# Side-chain changes in a nanobody designed against a lipocalin-like protein

Target, a lipocalin-like domain-containing protein from Bacteroidota: MNNKIRITIFVVVLFTFSVYNVNAQTVDKDDLIKKWYLDTYKIGVEKYPPSKKEKNDYILFKKDMTFISMSEGKKESGVWMLNTNGNYIMMTDDKREKVKAYIRTLTPEVLALCFDIKEIREVEICYKSNL

Starting nanobody (VHH): QVQLVESVGGLVQPGDSLRLSCAASGPLFSISTIAWFRQVPGKEREFVSHISFKGSTKYADSVEGRFTISRDSAKRTVYLQMNTLAPEDTAAYYCAAPEPGSGGEESYREMDSWGQGTLVTVSS

The two are predicted to dock like this:
Amino acid sequence: MNNKIRITIFVVVLFTFSVYNVNAQTVDKDDLIKKWYLDTYKIGVEKYPPSKKEKNDYILFKKDMTFISMSEGKKESGVWMLNTNGNYIMMTDDKREKVKAYIRTLTPEVLALCFDIKEIREVEICYKSNL
Amino acid sequence: QVQLVESVGGLVQPGDSLRLSCAASGPLFSISTIAWFRQVPGKEREFVSHISFKGSTKYADSVEGRFTISRDSAKRTVYLQMNTLAPEDTAAYYCAAPEPGSGGEESYREMDSWGQGTLVTVSS
């Protein structure tokens, strides 16, 4: 597996996954369409702050179904789609590499994602929005 | 919480190459930056290179262009490829990891976990 530009989608290469019954059967696409700032990594019940290099990291989901992500100062873009039945976001970068980001939490202020990438599947990545 | 073990170093000639590996274990590897430091007796540990779990790299000026750090997350291993070795590269080499959220990934004082070290000797 190559982790360069794909990394952008995965740049965030980051991810957490909790085996947990999903109660987000009513995930609304419009709630995703905003800028989400990286806040916390969660592994199991433990929470960890991002590193200094990640303090400006974000994902912006746009209404035109494109996204922009910032990871350690590197900006990347691609397209996204919401799968409401599977409760995940399918993100595709400009090199046509795809990743599923499972939604663990979505509120107006909080987005928690687990990316379907073997090495980091246990990492829940928590984002906050500006109100 | 990251446990780190370096590969065996070695004795080499000037101009030779050597590759060190750092095997990491523990649950924090998935979000950890791994660094290499080196120490000449009587001196403080000196930053050599680091790589974030997202793949971002940095090098000390003294090794940039000659050393390459890389990360194989599936094998939970970080490598330091050292090319064009010179006698001044002779040192004990350590891999290290800062506590998550640490601000200083180039300072040995910010490292939370250390390997045992391995000696690299470049003959003169």
């Amino acid at each position: 597996m190559n982790n360069k530009i794909r990394i952008t989608i995965f740049v965030v290469v980051l991810f957490t996954f909790s085996v947990y019954n999903v109660n987000a059967q009513t995930v609304d696409k419009d709630d995703l369409i905003k800028k989400w700032y990286l806040d916390t990594y969660k592994i199991g019940v433990e929470k960890y702050p991002p590193s200094k290099k990640e303090k400006n990291d974000y994902i912006l989901f746009k209404k035109d179904m494109t996204f922009i992500s910032m990871s350690e100062g590197k900006k990347e873009s691609g397209v996204w789609m919401l799968n409401t039945n599977g409760n995940y976001i399918m993100m595709t970068d400009d090199k046509r590499e795809k990743v599923k980001a499972y939604i663990r939490t979505l509120t107006p202020e909080v987005l928690a994602l687990c990316f379907d990438i073997k090495e980091i599947r246990e990492v829940e990545i928590c984002y906050k929005s500006n109100l | 919480q990251v446990q780190l073990v370096e590969s065996v170093g070695g004795l080499v000639q000037p101009g030779d190459s050597l590759r060190l590996s750092c095997a990491a274990s523990g649950p924090l590897f998935s979000i950890s930056t791994i660094a290499w430091f080196r120490q000449v007796p009587g001196k403080e540990r000196e930053f050599v290179s680091h790589i974030s779990f997202k793949g971002s790299t940095k090098y000390a000026d003294s090794v940039e262009g000659r050393f390459t750090i890389s990360r194989d997350s599936a094998k939970r291993t970080v490598y330091l490829q050292m090319n064009t070795l010179a006698p001044e590269d002779t040192a004990a080499y350590y891999c290290a990891a800062p506590e998550p959220g640490s601000g200083g990934e180039e300072s040995y004082r910010e490292m939370d976990s250390w390997g045992q070290g391995t000696l690299v000797t470049v003959s003169s």

The site combined strand residues of the target, including Y41, I43 and Y48, with loops bearing hydrophobic (I120, V123), acidic (E54, D57, E72, E119, E122) and basic (K52, K53) side chains. All structures and binding effects described here were predicted by computation, and none was measured in the laboratory.

Below, target residues are marked as such, and all others belong to the nanobody, numbered sequentially rather than by an antibody scheme. In CDR1 of the starting design, I31 lay against target Y41, I43, Y48 and V123, L28 met target Y48, and S30 hydrogen-bonded to target E122 and the target E119 backbone. In CDR2, S52 and S56 hydrogen-bonded to target E72, while F53 rested on target Y41. K54 hydrogen-bonded to that tyrosine and formed salt bridges with target E54 and D57. CDR3 placed P100 on target Y48 and paired E105 with target K53, and framework S73 touched target E119.

Each variant was built on and compared with the reference, meaning the best design up to that point.

## The CDR loops at the aromatic and charged patches

The variant carrying P27F and P100I ranked worse than the starting design and was not kept. P27 had only grazed target I43 and E122, whereas P100 had rested on target Y48. The variant could not be placed reliably, so its contacts were unknown. Proline restricts the backbone, and replacing it may have loosened either loop.

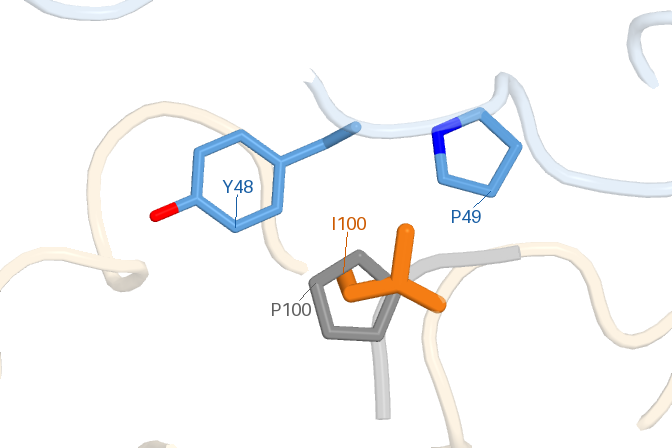
P100I is shown with target Y48 and P49, with the old side chain in gray, the new one in orange and target residues in blue. Throughout, dashed lines are the polar contacts of just the one model drawn; a bond that most other predictions lack is treated as absent in the text.

L28V with S52K was predicted to weaken binding, and the starting design remained the reference. V28 preserved the contact with target Y48. K52 replaced the serine's hydrogen bond to target E72 with a salt bridge, but brought its positive charge close to target K53. Although K54 gained packing against target Y41, it lost its salt bridge to target D57, and S56 lost its hydrogen bond to target E72. Repulsion and disturbed neighbors may have outweighed the new ion pair.

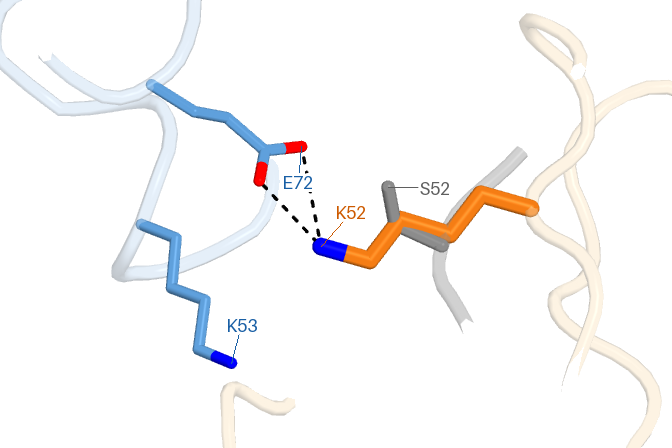
S52K is shown with target K53 and E72.

K54S and E105G together came out far behind in the prediction and were discarded. No dependable pose emerged. Serine has neither the reach nor the charge with which K54 had engaged target Y41, E54 and D57, and glycine cannot reproduce the salt bridge from E105 to target K53. Either loss could have contributed.

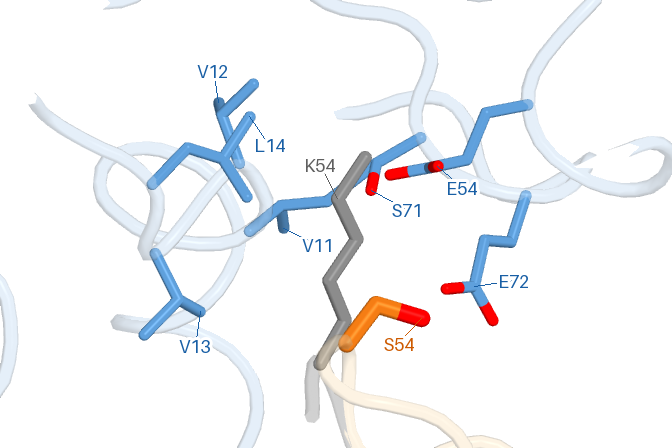
K54S is shown with target V11 to L14, E54, S71 and E72, with the variant superimposed on the earlier design's pose.

Combining K54R with E105L greatly reduced predicted binding, so the reference stood. Again the model gave no trustworthy arrangement. Arginine retains the positive charge, but its broad guanidinium group may have fitted poorly where the lysine had met target Y41, E54 and D57. Leucine also removed the charge facing target K53, so the cause remained ambiguous.

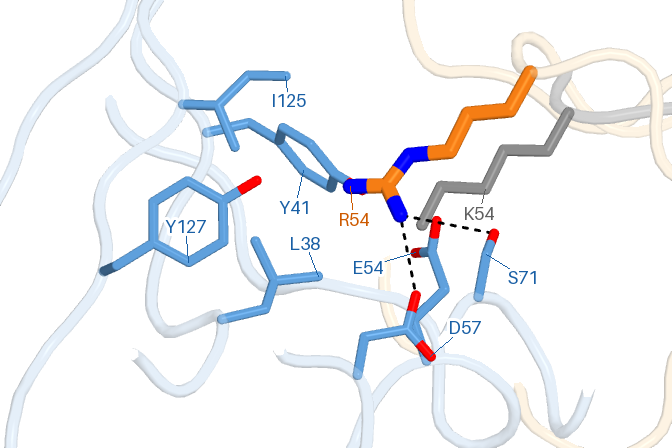
K54R is shown among target residues including Y41, E54, D57 and S71.

S52Y with S102G outperformed the starting design in silico and became the reference. Where serine had hydrogen-bonded to target E72, Y52 lay against target S51, E54 and E72 and hydrogen-bonded to target E54. S102 had brushed target K52, while G102 made no lasting contact. The tyrosine plausibly helped by covering more of this polar surface without adding charge, although the changes were not tested separately. The gain came despite loss of the salt bridge between E105 and target K53.

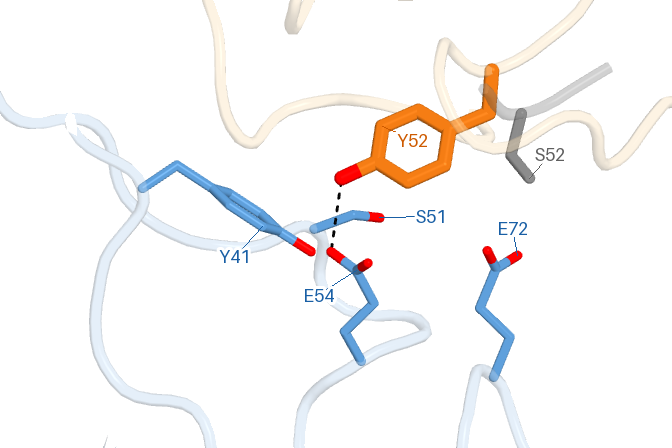
S52Y is shown with target Y41, S51, E54 and E72.

The pairing of I31L and K54R ranked far worse and was dropped. I31 had nestled among target Y41, I43, Y48 and V123, and K54 had held its hydrogen bond and salt bridges, but the variant had no reliable placement. A repeated large loss with arginine suggested that charge alone was insufficient at position 54. Leucine, which branches farther from the backbone than isoleucine, may also have matched the hydrophobic patch less well.

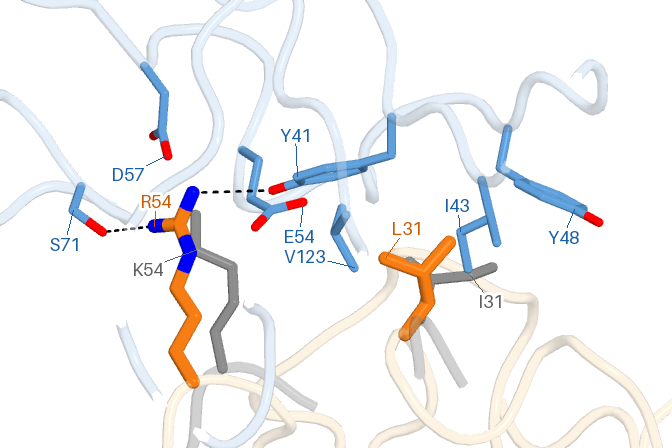
K54R and I31L are shown with target residues including Y41, I43, Y48, E54, D57 and V123.

With F53I and G103Y, the design underperformed in silico, and neither change was retained. F53 had packed against target Y41 and I120, whereas I53 only skimmed target Y41, E54 and E72. Y103 leaned on target K52, where glycine had made slight contact with target S51. New hydrogen bonds joined S30 to the target E119 backbone and the K54 backbone to target E72. However, Y52 lost its contact with target S51 and its hydrogen bond to target E54, and S30 no longer packed against target E122. The additions apparently did not repay the loss of aromatic packing in CDR2.

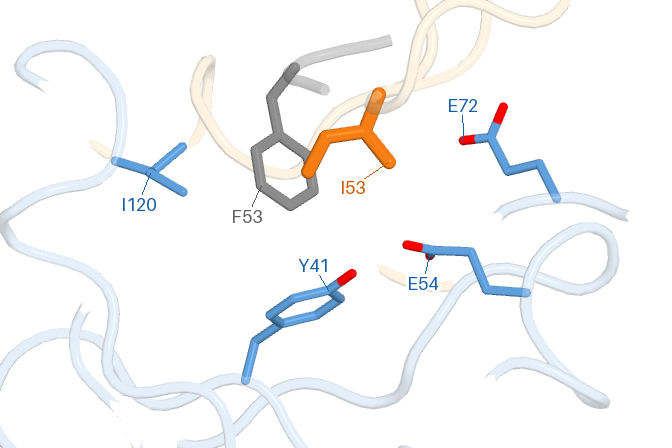
F53I is shown with target Y41, E54, E72 and I120.

## CDR1 and the surroundings of the hydrophobic patch

Predicted binding improved with S30A and S107N, and both were carried into the new reference. S30 had packed against and hydrogen-bonded to target E122, while A30 made only glancing contact with target E119, I120, E122 and V123. Position 107 had no persistent target contact before or after. The contacts did not explain the gain, though they indicated that the serine's hydrogen bond was dispensable.

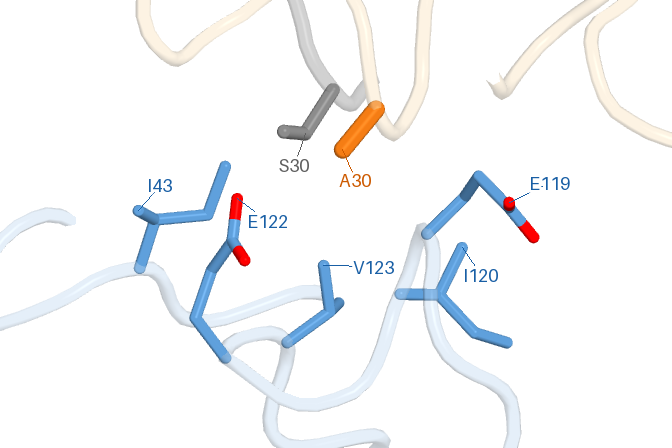
S30A is shown with target I43, E119, I120, E122 and V123.

L28D and G103I left predicted binding essentially unchanged and were not adopted. D28 lay against target Y48 as leucine had, and I103 turned a faint contact with target K52 into packing. Framework S73 also gained hydrogen bonds to target E119. The extra contacts brought no net benefit, perhaps because exposed hydrogen bonds largely replace ones made with water, or because the changes offset each other.

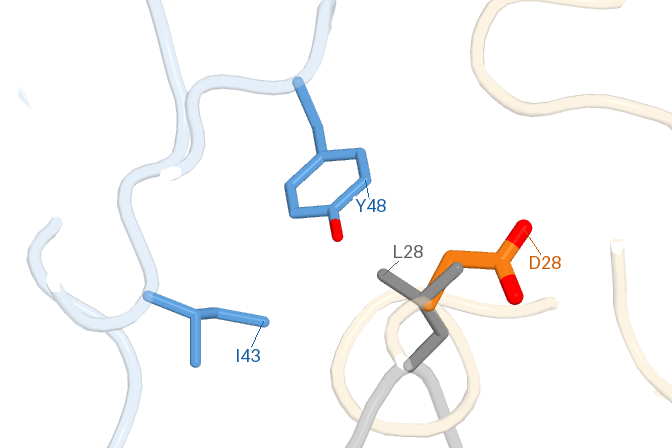
L28D is shown with target I43 and Y48.

L28Q together with P100L fell far behind the reference in the prediction and was set aside. Both new side chains still met target Y48, as the old ones had, but the nanobody shifted on the target. Y52 lost contact with target S51, and S56 lost its hydrogen bond to target E72. Given the tolerance of aspartate at position 28 and the earlier loss involving P100I, removal of the proline seemed the likelier cause.

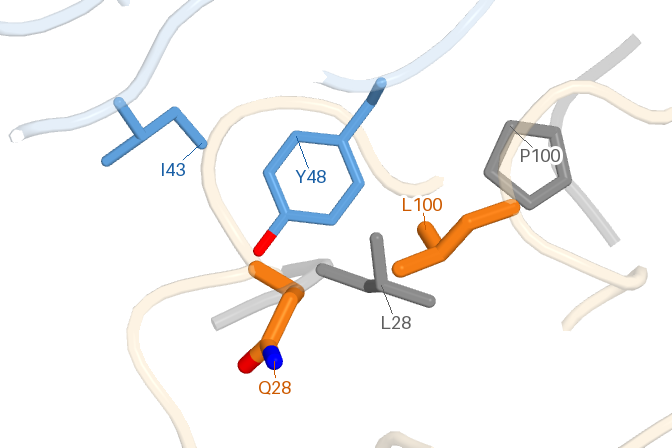
P100L and L28Q are shown with target I43 and Y48, with the old binder superimposed on the new pose.

## CDR1 and CDR2 between the hydrophobic and acidic surfaces

P27H plus K54Q was predicted to weaken binding sharply, leaving the reference in place. P27 had been in marginal contact with target I43, and K54 had engaged target Y41, E54 and D57. The variant's position was too uncertain to assign contacts. Glutamine can donate hydrogen bonds but cannot form salt bridges, so the result was consistent with a need for charge here, although a proline was removed as well.

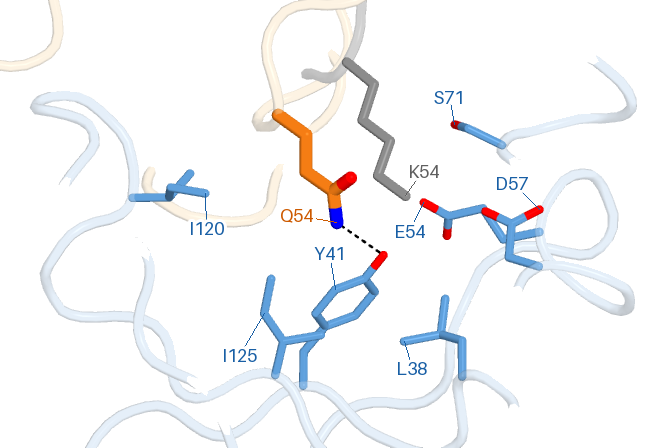
K54Q is shown among target residues including Y41, E54, D57 and I120.

The A30L and F53V variant ranked about level with the reference and did not replace it. L30 packed against target I120, E122 and V123, which alanine had scarcely reached. V53 gave up the phenylalanine's contacts with target Y41 and I120 and lay against target E54. The backbones of V53, K54 and S56 hydrogen-bonded to target E72, and P27 settled on target I43, while Y52 lost its hold on target S51 and E54. Gains and losses appeared to balance, suggesting that F53 was replaceable when other contacts compensated.

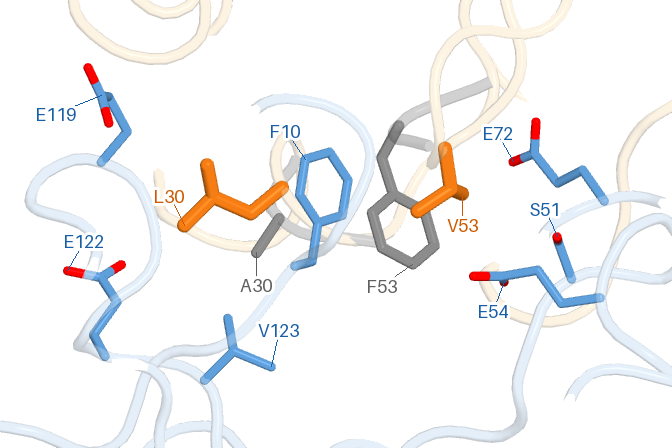
A30L and F53V are shown with target residues including E54, E72, E122 and V123, with the old binder superimposed on the new pose.

## The CDR3 margin and the central contacts

G102W with E105L ranked far worse, and the reference was retained. G102 had lightly touched target K52, and E105 had done the same with target S51 and K53. Neither replacement made a stable target contact, and such small contact losses did not account for the size of the drop. Bulky hydrophobic groups may have altered the CDR3 conformation or suited the nearby target lysines poorly.

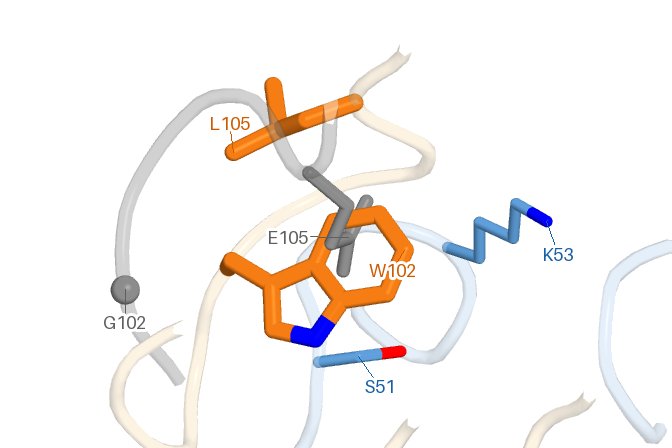
E105L and G102W are shown with target S51 and K53.

Predicted binding was reduced by A30I and K54M, which were not carried forward. I30 rested on target I43, in place of alanine's faint contacts around target I120. M54 found hydrophobic partners in target Y41, I120 and I125, but lacked the lysine's hydrogen bond to target Y41 and salt bridges to target E54 and D57. Nonpolar packing seemed an incomplete substitute for that polar network.

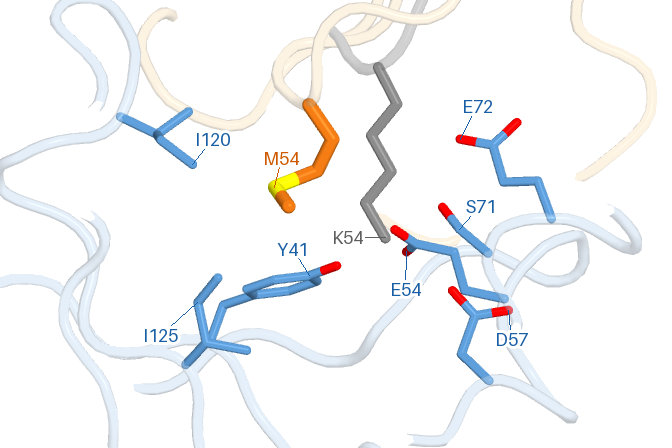
K54M is shown among target residues including Y41, E54, D57, I120 and I125.

E99P and G104D came out ahead in the prediction, making this variant the reference. Neither position contacted the target consistently before or after, so direct contacts offered no explanation. Introducing proline and removing glycine both restrict backbone freedom and might have steadied CDR3. Moving a negative charge along the loop might also have complemented target K52 and K53.

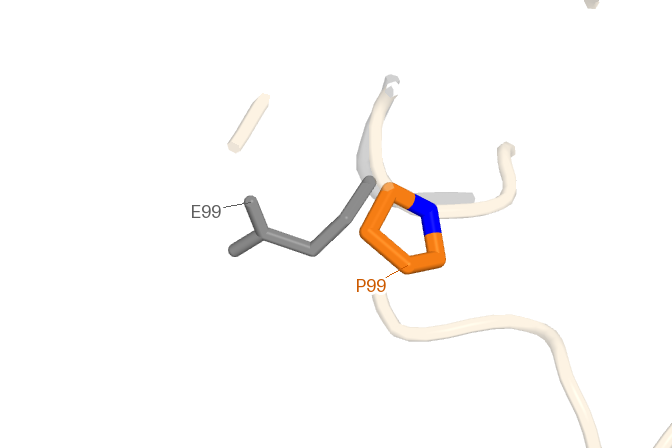
E99P is shown with no target residue near enough to be drawn.

## The interface as a whole

The best design carried S30A, S52Y, E99P, S102G, G104D and S107N. It ranked far better than the starting nanobody, and its interface was predicted with confidence.

Final sequence: QVQLVESVGGLVQPGDSLRLSCAASGPLFAISTIAWFRQVPGKEREFVSHIYFKGSTKYADSVEGRFTISRDSAKRTVYLQMNTLAPEDTAAYYCAAPPPGGGDEENYREMDSWGQGTLVTVSS

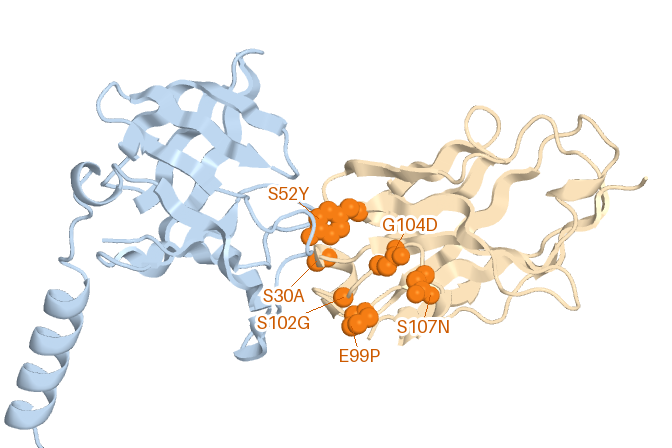
The whole final complex is shown with the target in pale blue, the binder in pale orange and the side chains that differ from the start as orange spheres.

The predictions favored a binder that covered the hydrophobic patch and engaged the adjoining acidic loops. On the hydrophobic side, I31 lay among target Y41, I43, Y48 and V123, aromatic F53 covered target Y41 and I120, and L28 and P100 met target Y48. Position 28 appeared more permissive than position 100, where proline was preferred, and position 30 needed no hydrogen bond. On the acidic side, the favored arrangement was lysine at 54 for target Y41, E54 and D57, tyrosine at 52 spread over target S51, K53, E54 and E72, and serine at 56 hydrogen-bonded to target E72. In CDR3, acidic E105 again paired with target K53 in the final model.

The predictions argued most consistently against replacing K54, even with arginine. They also disfavored variants with lysine at 52, leucine at 31, loss of P27 or P100, or bulky hydrophobic residues at 102 and 105. Because the changes came in pairs, these single-position preferences remained inferences. Added contacts alone did not reliably improve predicted binding, and the favored variants all preserved I31, F53, K54 and P100 while altering the loops around them.